# A minibinder for a Synechococcus nucleotidyltransferase domain protein

The target was a nucleotidyltransferase domain protein from an unclassified Synechococcus.

Target sequence: MEPSLERPDQIYLFGSRARGDWDGLSDTDLLVVAANKHLAETWADQVLDSGLAEDVIGLDREAWAQLPKSTSVVWRNAAKVAIPLLAERP

Starting binder: SNMIEAQVDNLAKYADNPEILSIAAGVVVHVFSRKEIDEILEKLRKKYGEKVAAKAKKEFEKALNS

A model of the two together, with the target as the first chain:
């Protein structure tokens, strides 16, 4: 069996674990950034199915780039504290 | 740049943070092929030593067996 799915640009840890403000066993939240929305959502579904995280969000590159400008404080903070879990693309 | 070599350095960065290492290893096993995972482990051993490679291997095995 060979992998055929284009790799994501990055998978970030975010939420309370990334912020360091958890108490006890906090949820694991992951964010997948990929070349397009379909690819990002496909990876997010696969990662969610693995049981690795309680919530997995897929974003394309443009959506990721807009997070620091979001009207949501939750999303601006997620972008600020996100921890990259894969090698960063140049 | 070589994605495998960059990933080796990234995993080594988390070698002393077991919570982050566990999550990163889980992500790696879902993104990279088994051949690539084996290459990552061998390069970890050569560059960062047996102890770092063993930590990563343990976490990869946990993720693959869960």
């Amino acid at each position: 069996m060979e992998p055929s799915l284009e790799r994501p640009d990055q998978i970030y840890l975010f939420g309370s674990r990334a912020r360091g403000d958890w108490d006890g066993l906090s949820d694991t939240d992951l964010l997948v950034v990929a070349a397009n929305k379909h690819l990002a959502e496909t990876w997010a579904d696969q990662v969610l199915d693995s049981g690795l995280a309680e919530d997995v969000i897929g974003l394309d590159r443009e959506a990721w780039a807009q997070l620091p400008k979001s009207t949501s404080v939750v999303w601006r903070n997620a972008a600020k504290v996100a921890i990259p879990l894969l090698a960063e693309r140049p | 740049s070589n994605m495998i070599e960059a990933q080796v350095d990234n995993l080594a960065k988390y070698a002393d943070n077991p919570e982050i290492l566990s999550i990163a290893a889980g992500v790696v096993v879902h993104v990279f092929s088994r051949k690539e995972i084996d290459e990552i482990l061998e390069k970890l051993r050569k560059k960062y030593g047996e102890k770092v490679a063993a930590k990563a291997k343990k976490e990869f095995e946990k993720a693959l067996n869960s």

The structures and binding effects described here may be plausible, but all were computed and none measured.

## The binder's helices and their partners

Step 1 combined I20->L, A24->Q and F32->Y in the starting binder, the first template. I20 had grazed target L13, I83 and L85, while A24 rested on target L85 and F32 on target R7. The variant was expected to be a weaker binder. It could not be placed reliably on the target, leaving the cause unclear.

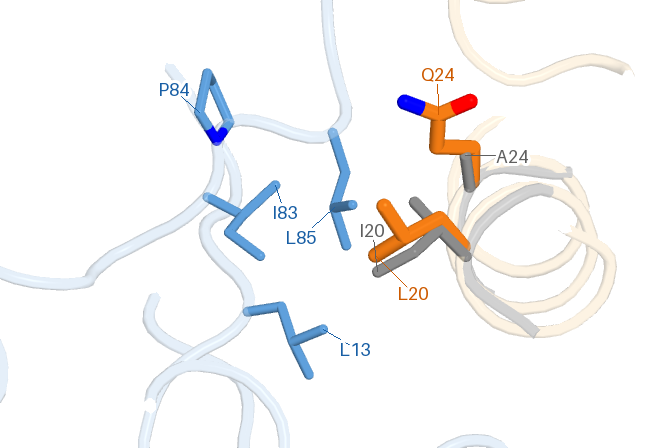
I20->L and A24->Q overlaid on the template's pose, with old side chains gray, new ones orange, and target L13, I83, P84 and L85 blue. These views use one predicted model apiece and draw its polar contacts as dashes; a bond that most other predictions lack is treated as absent in the text.

Step 2, E36->K, reversed the charge of a helix 3 residue that formed a salt bridge with target R7. This was predicted to be harmful. No dependable complex emerged, but lysine would presumably replace attraction to the arginine with repulsion.

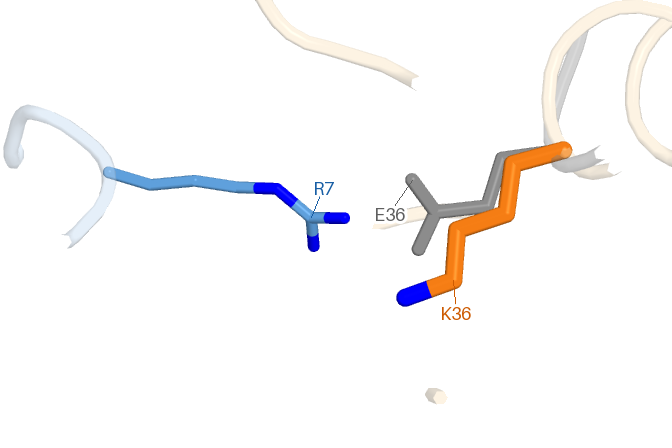
E36->K overlaid on the template's pose, beside target R7.

In step 3, N10->R replaced a helix 1 asparagine hydrogen-bonded to the backbone of target L85. The mutation was expected to reduce affinity. The binding mode became uncertain, perhaps because the long, charged arginine was a poor substitute at this stretch of backbone.

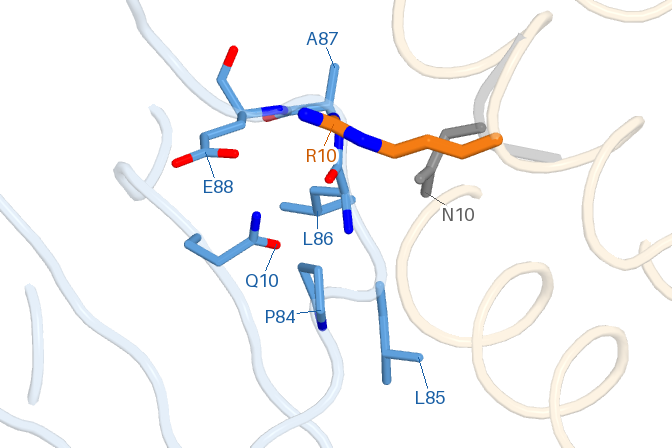
N10->R overlaid on the template's pose, near target P84 through E88.

Step 4 altered helix 2 with E19->I, A24->L, V27->W and H30->V. E19 had paired with target R17, A24 touched target L85, and H30 hydrogen-bonded to target S50. V27 nestled among target I11, L52, L85 and L86. A weaker binder was expected, and no trustworthy pose was found. Tryptophan may have overfilled the valine's site, although lost polar contacts could also have mattered.

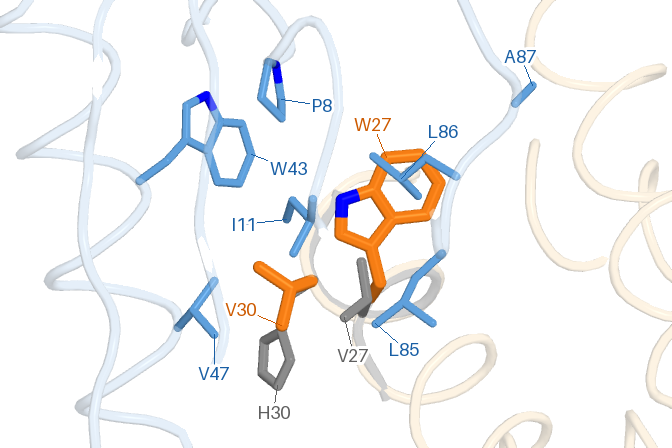
V27->W and H30->V overlaid on the template's pose, with target I11, W43, V47, L85 and L86.

Step 5 joined Q7->I, N10->T, A24->G and E36->R. Q7 and N10 had hydrogen-bonded to the target backbone at A87 and L85, respectively, while A24 met target L85 and E36 paired with target R7. Together the mutations were predicted to be harmful. The pose was unresolved, and both lost polar pairings and a helix loosened by glycine were possible causes.

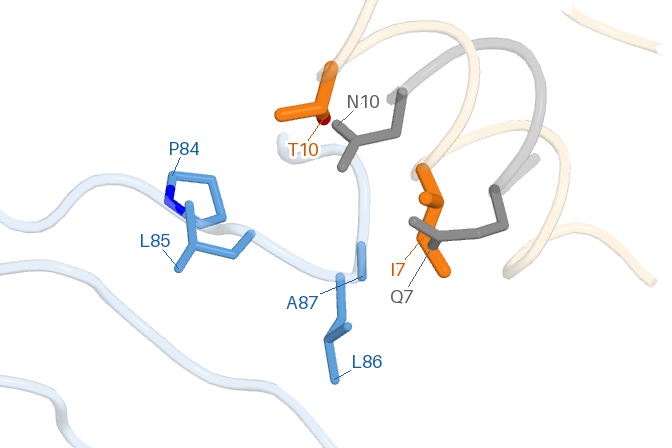
N10->T and Q7->I beside target P84, L85, L86 and A87.

## Helix 2 and the helix 3 salt bridge

Step 6 made I23->L alone, where the helix 2 isoleucine lay against target strand residues L13 and T28. The mutation was expected to enhance affinity greatly, and this design became the template. Leucine kept those partners and reached target L85, while binder N10 gained packing against target A87 and binder I20 against target I83. Moving the side chain's branch away from the backbone probably let the helix settle more closely.

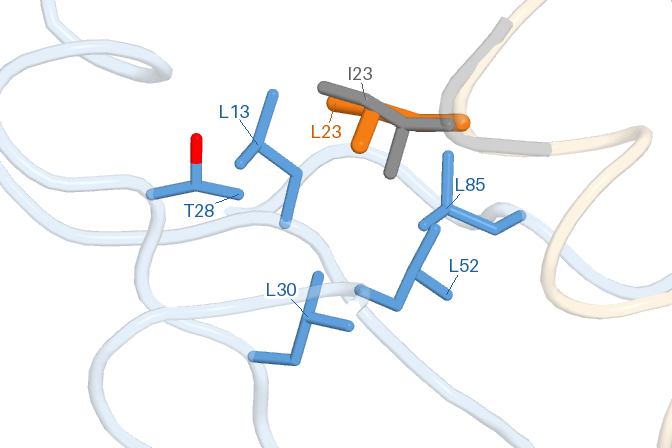
I23->L among target L13, T28, L30, L52 and L85.

Step 7, L23->F, enlarged the residue now touching target L13, T28 and L85. The result was expected to be a weaker binder. Phenylalanine retained these neighbors and added target R17, suggesting that extra contact did not make up for the poorer fit of a rigid ring.

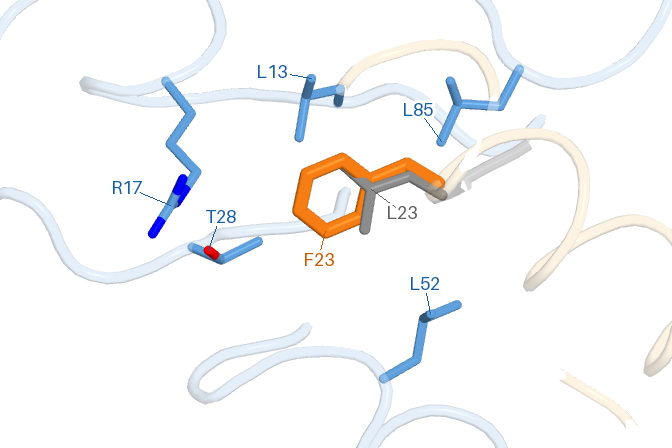
L23->F with target L13, R17, T28, L52 and L85.

In step 8, I20->E put an acid where helix 2 leaned on target I83. A large reduction in affinity was expected. Glutamate only brushed target W22 and I83, and its charge was probably costly to hold beside these nonpolar groups.

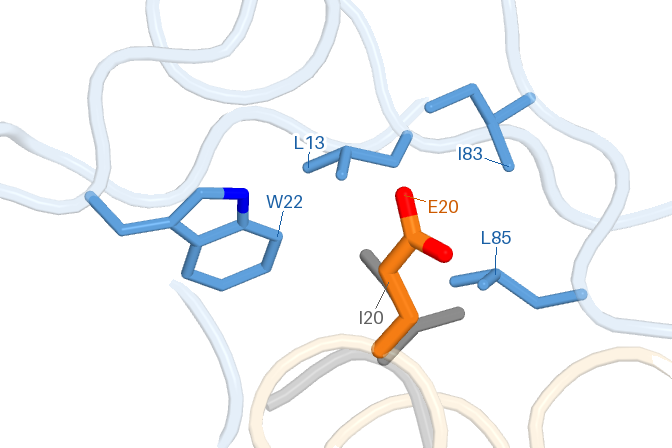
I20->E near target L13, W22, I83 and L85.

Step 9, E36->A, removed the carboxylate paired with target R7. It was predicted to be very harmful. Alanine made no lasting contact with the target, which suggested that this template relied on the salt bridge.

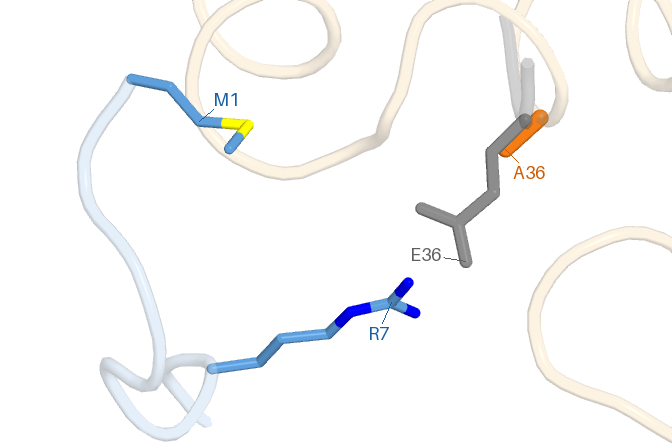
E36->A with target M1 and R7.

Step 10 introduced L23->Q at the contact with target L13, T28 and L85. The mutation was predicted to be harmless, though it offered no gain and leucine stayed. Glutamine packed only against target L85. Like leucine, it is moderately sized and unbranched near the backbone, so shape may have mattered more here than hydrophobicity.

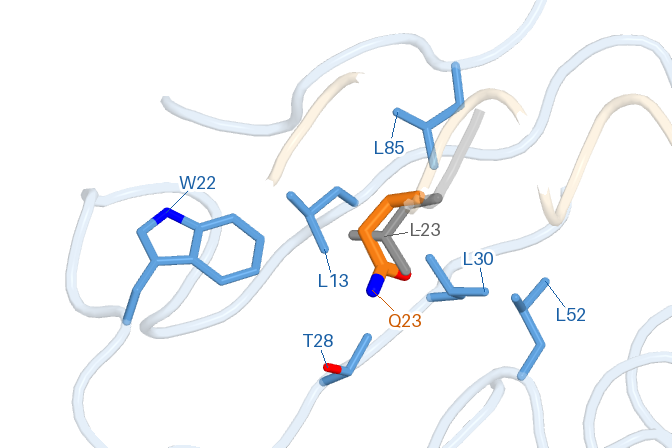
L23->Q among target L13, W22, T28, L52 and L85.

## The end of helix 2 and the adjoining loop

Step 11 combined N2->D, V27->K and F32->S. N2 had no regular partner, V27 sat against target I11, L85 and L86, and F32 lay on target R7. The variant was expected to be a much weaker binder, and its placement was uncertain. Burying lysine in a hydrophobic patch was a likely cause, but its effect was not separated from those of the other mutations.

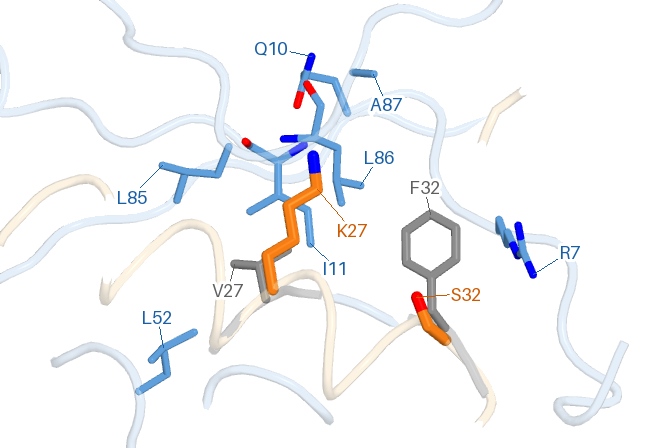
V27->K and F32->S overlaid on the template's pose, with target R7, I11, L52, L85 and L86.

Step 12 brought N2->E, H30->L and S33->P. Of the old residues, only H30 had steadily engaged the target, through packing and a hydrogen bond at S50. The set was predicted to be helpful and entered the template. Binder L30 met target V47, binder E2 reached target P90, and P33 skimmed target R7. Meanwhile, binder Q7 lost a hydrogen bond to the target L85 backbone, and V31 lost contact with target L86. Nonpolar packing on the target helix may have outweighed these losses, though no mutation was tested alone.

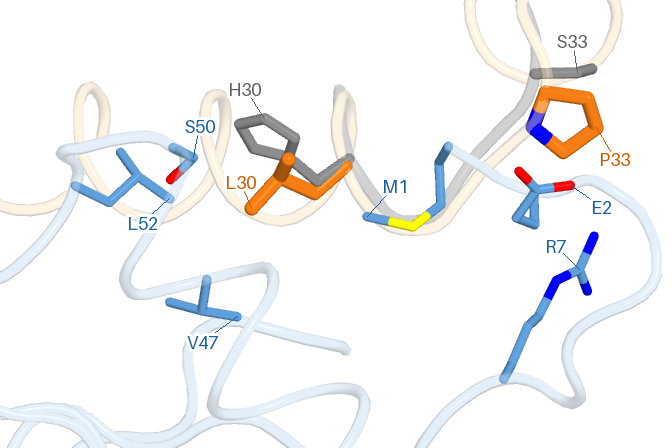
H30->L and S33->P with target R7, V47, S50 and L52.

Step 13 applied K13->E, A24->L, L30->I and V31->W. On the target, K13 had grazed P84, A24 touched L85, binder L30 touched V47, and V31 fitted against R7, P8 and W43. These mutations were expected to reduce affinity sharply. I30 no longer packed against target V47, whereas W31 added target I11 and a backbone hydrogen bond to target R7. Binder N10 switched backbone partners, Y14 lost its hydrogen bond to target P84, and F32 moved from target R7 to L86. The added bulk may have shifted the whole binder.

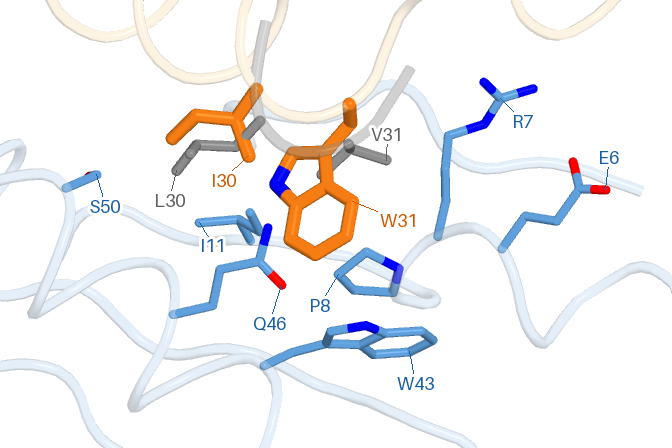
V31->W and L30->I with target R7, P8, I11, W43, Q46 and S50.

## Helix 1 along the target's C-terminal loop

Step 14 comprised N10->W, K13->N and A24->M. N10 had bonded to the target L85 backbone and touched target A87, K13 lay near target P84, and A24 met target L85. Affinity was expected to stay about the same, and the template was retained. W10 spread over target P84, L86 and A87 and bonded to the P84 backbone, M24 kept its partner, and N13 had none. These gains may have been offset as binder Y14 and I20 left target I83 and Y14 lost its hydrogen bond.

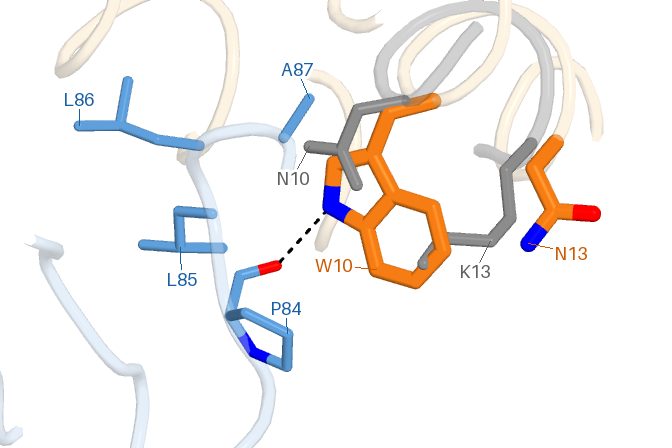
N10->W and K13->N beside target P84 through A87.

Step 15 made A6->S, Q7->E, N10->Q and E36->L. A6 had brushed target A87 and E88, Q7 and N10 held the target loop's backbone, and E36 paired with target R7. The combination was predicted to be harmless but was not adopted. S6 still grazed target A87, E7 preserved the glutamine's contacts, and binder Q10 bonded to the target L86 backbone while packing against L86 and A87. L36 had no steady partner. Helix 1 may have compensated, but the contacts did not clearly explain why losing the salt bridge was tolerated here.

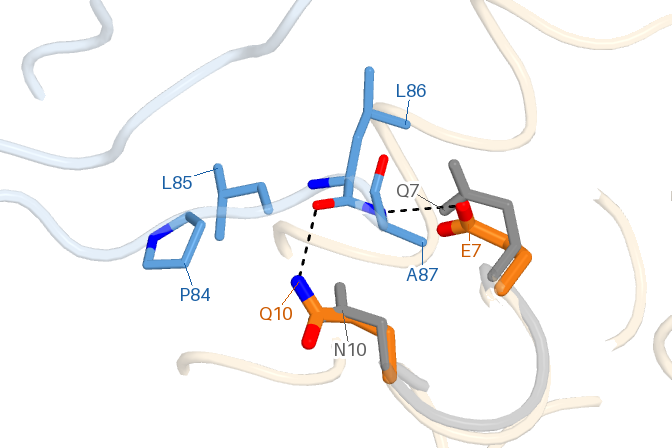
N10->Q and Q7->E along target P84 through A87.

Step 16 tested Q7->W, Y14->F and E36->D. Q7 and Y14 had hydrogen-bonded to the target backbone at A87 and P84, and E36 bridged to target R7. A far weaker binder was expected. W7 and F14 kept their packing without the hydrogen bonds, and the shorter D36 made no bridge. Binder I20 and A24 also lost their packing, so the combined polar losses may have loosened the wider interface.

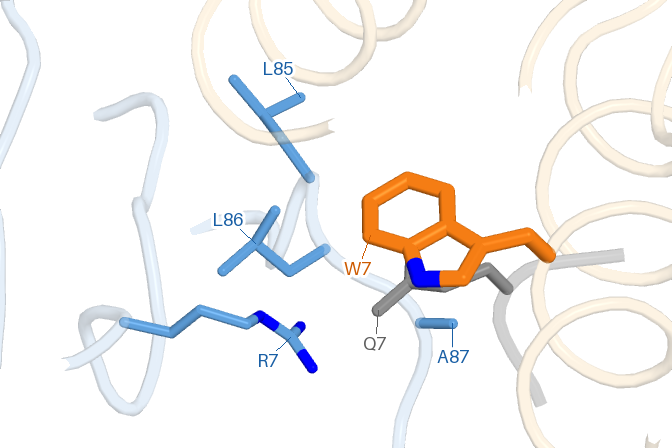
Q7->W with target R7, L85, L86 and A87.

## Around target R7

Step 17 combined E2->N, V31->T, F32->Y and P33->S. Binder E2 had touched target P90, and V31 lay against target R7, P8 and W43. F32 rested on the same arginine, which P33 only grazed. The variant was expected to be a stronger binder and became the template. T31 and Y32 kept the same partners, while the restored N2 and S33 had no steady ones. The new hydroxyls may have suited the polar surroundings of target R7, but the contacts alone did not account for the gain.

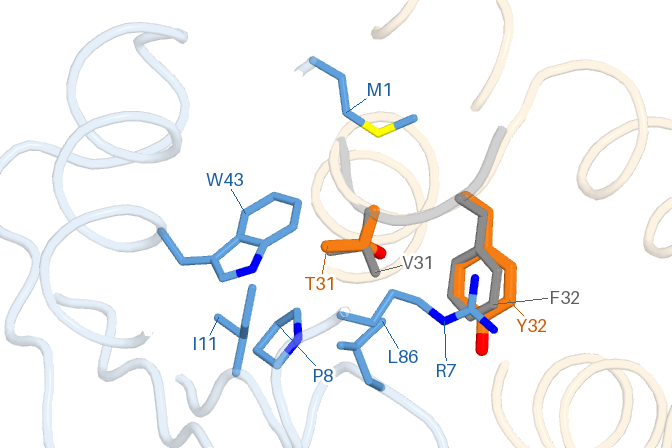
V31->T and F32->Y with target R7, P8, I11, W43 and L86.

## The interface as a whole

The best design came from step 17 and carried I23->L, H30->L, V31->T and F32->Y. It was expected to be a much stronger binder than the starting design.

Final binder: SNMIEAQVDNLAKYADNPEILSLAAGVVVLTYSRKEIDEILEKLRKKYGEKVAAKAKKEFEKALNS

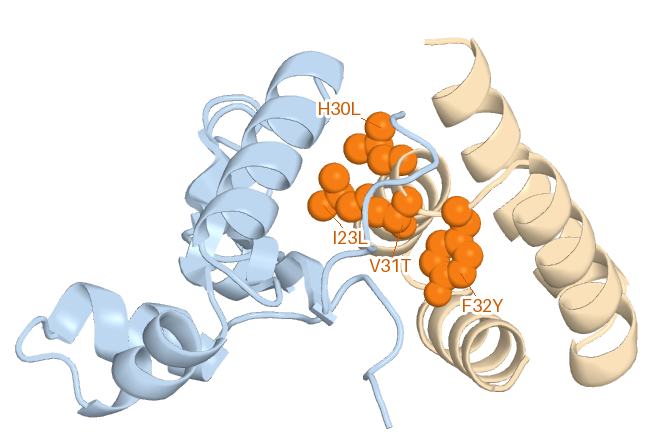
The final complex, with the target pale blue, the binder pale orange, and side chains that differ from the start as orange spheres.

The predictions favored medium-sized nonpolar side chains along binder helix 2: I20 against target W22 and I83, L23 against target L13, T28 and L85, V27 against target I11, L85 and L86, and L30 against target V47 and S50. Leucine at position 23 gave the only gain traceable to a single mutation, although glutamine served about as well.

Around this core, they favored hydrogen-bonding side chains at binder positions 7, 10 and 14, along the target's I83 to A87 loop. Near target R7, the preferred binder had a compact T31, an aromatic Y32 and a glutamate at position 36, which was replaced without predicted cost only alongside helix 1 mutations.

Single mutations argued against glutamate at binder position 20, isoleucine or phenylalanine at 23, arginine at 10, and lysine or alanine at 36. Lysine or tryptophan at 27 and tryptophan at 31 also appeared unfavorable, though only in combination with other changes.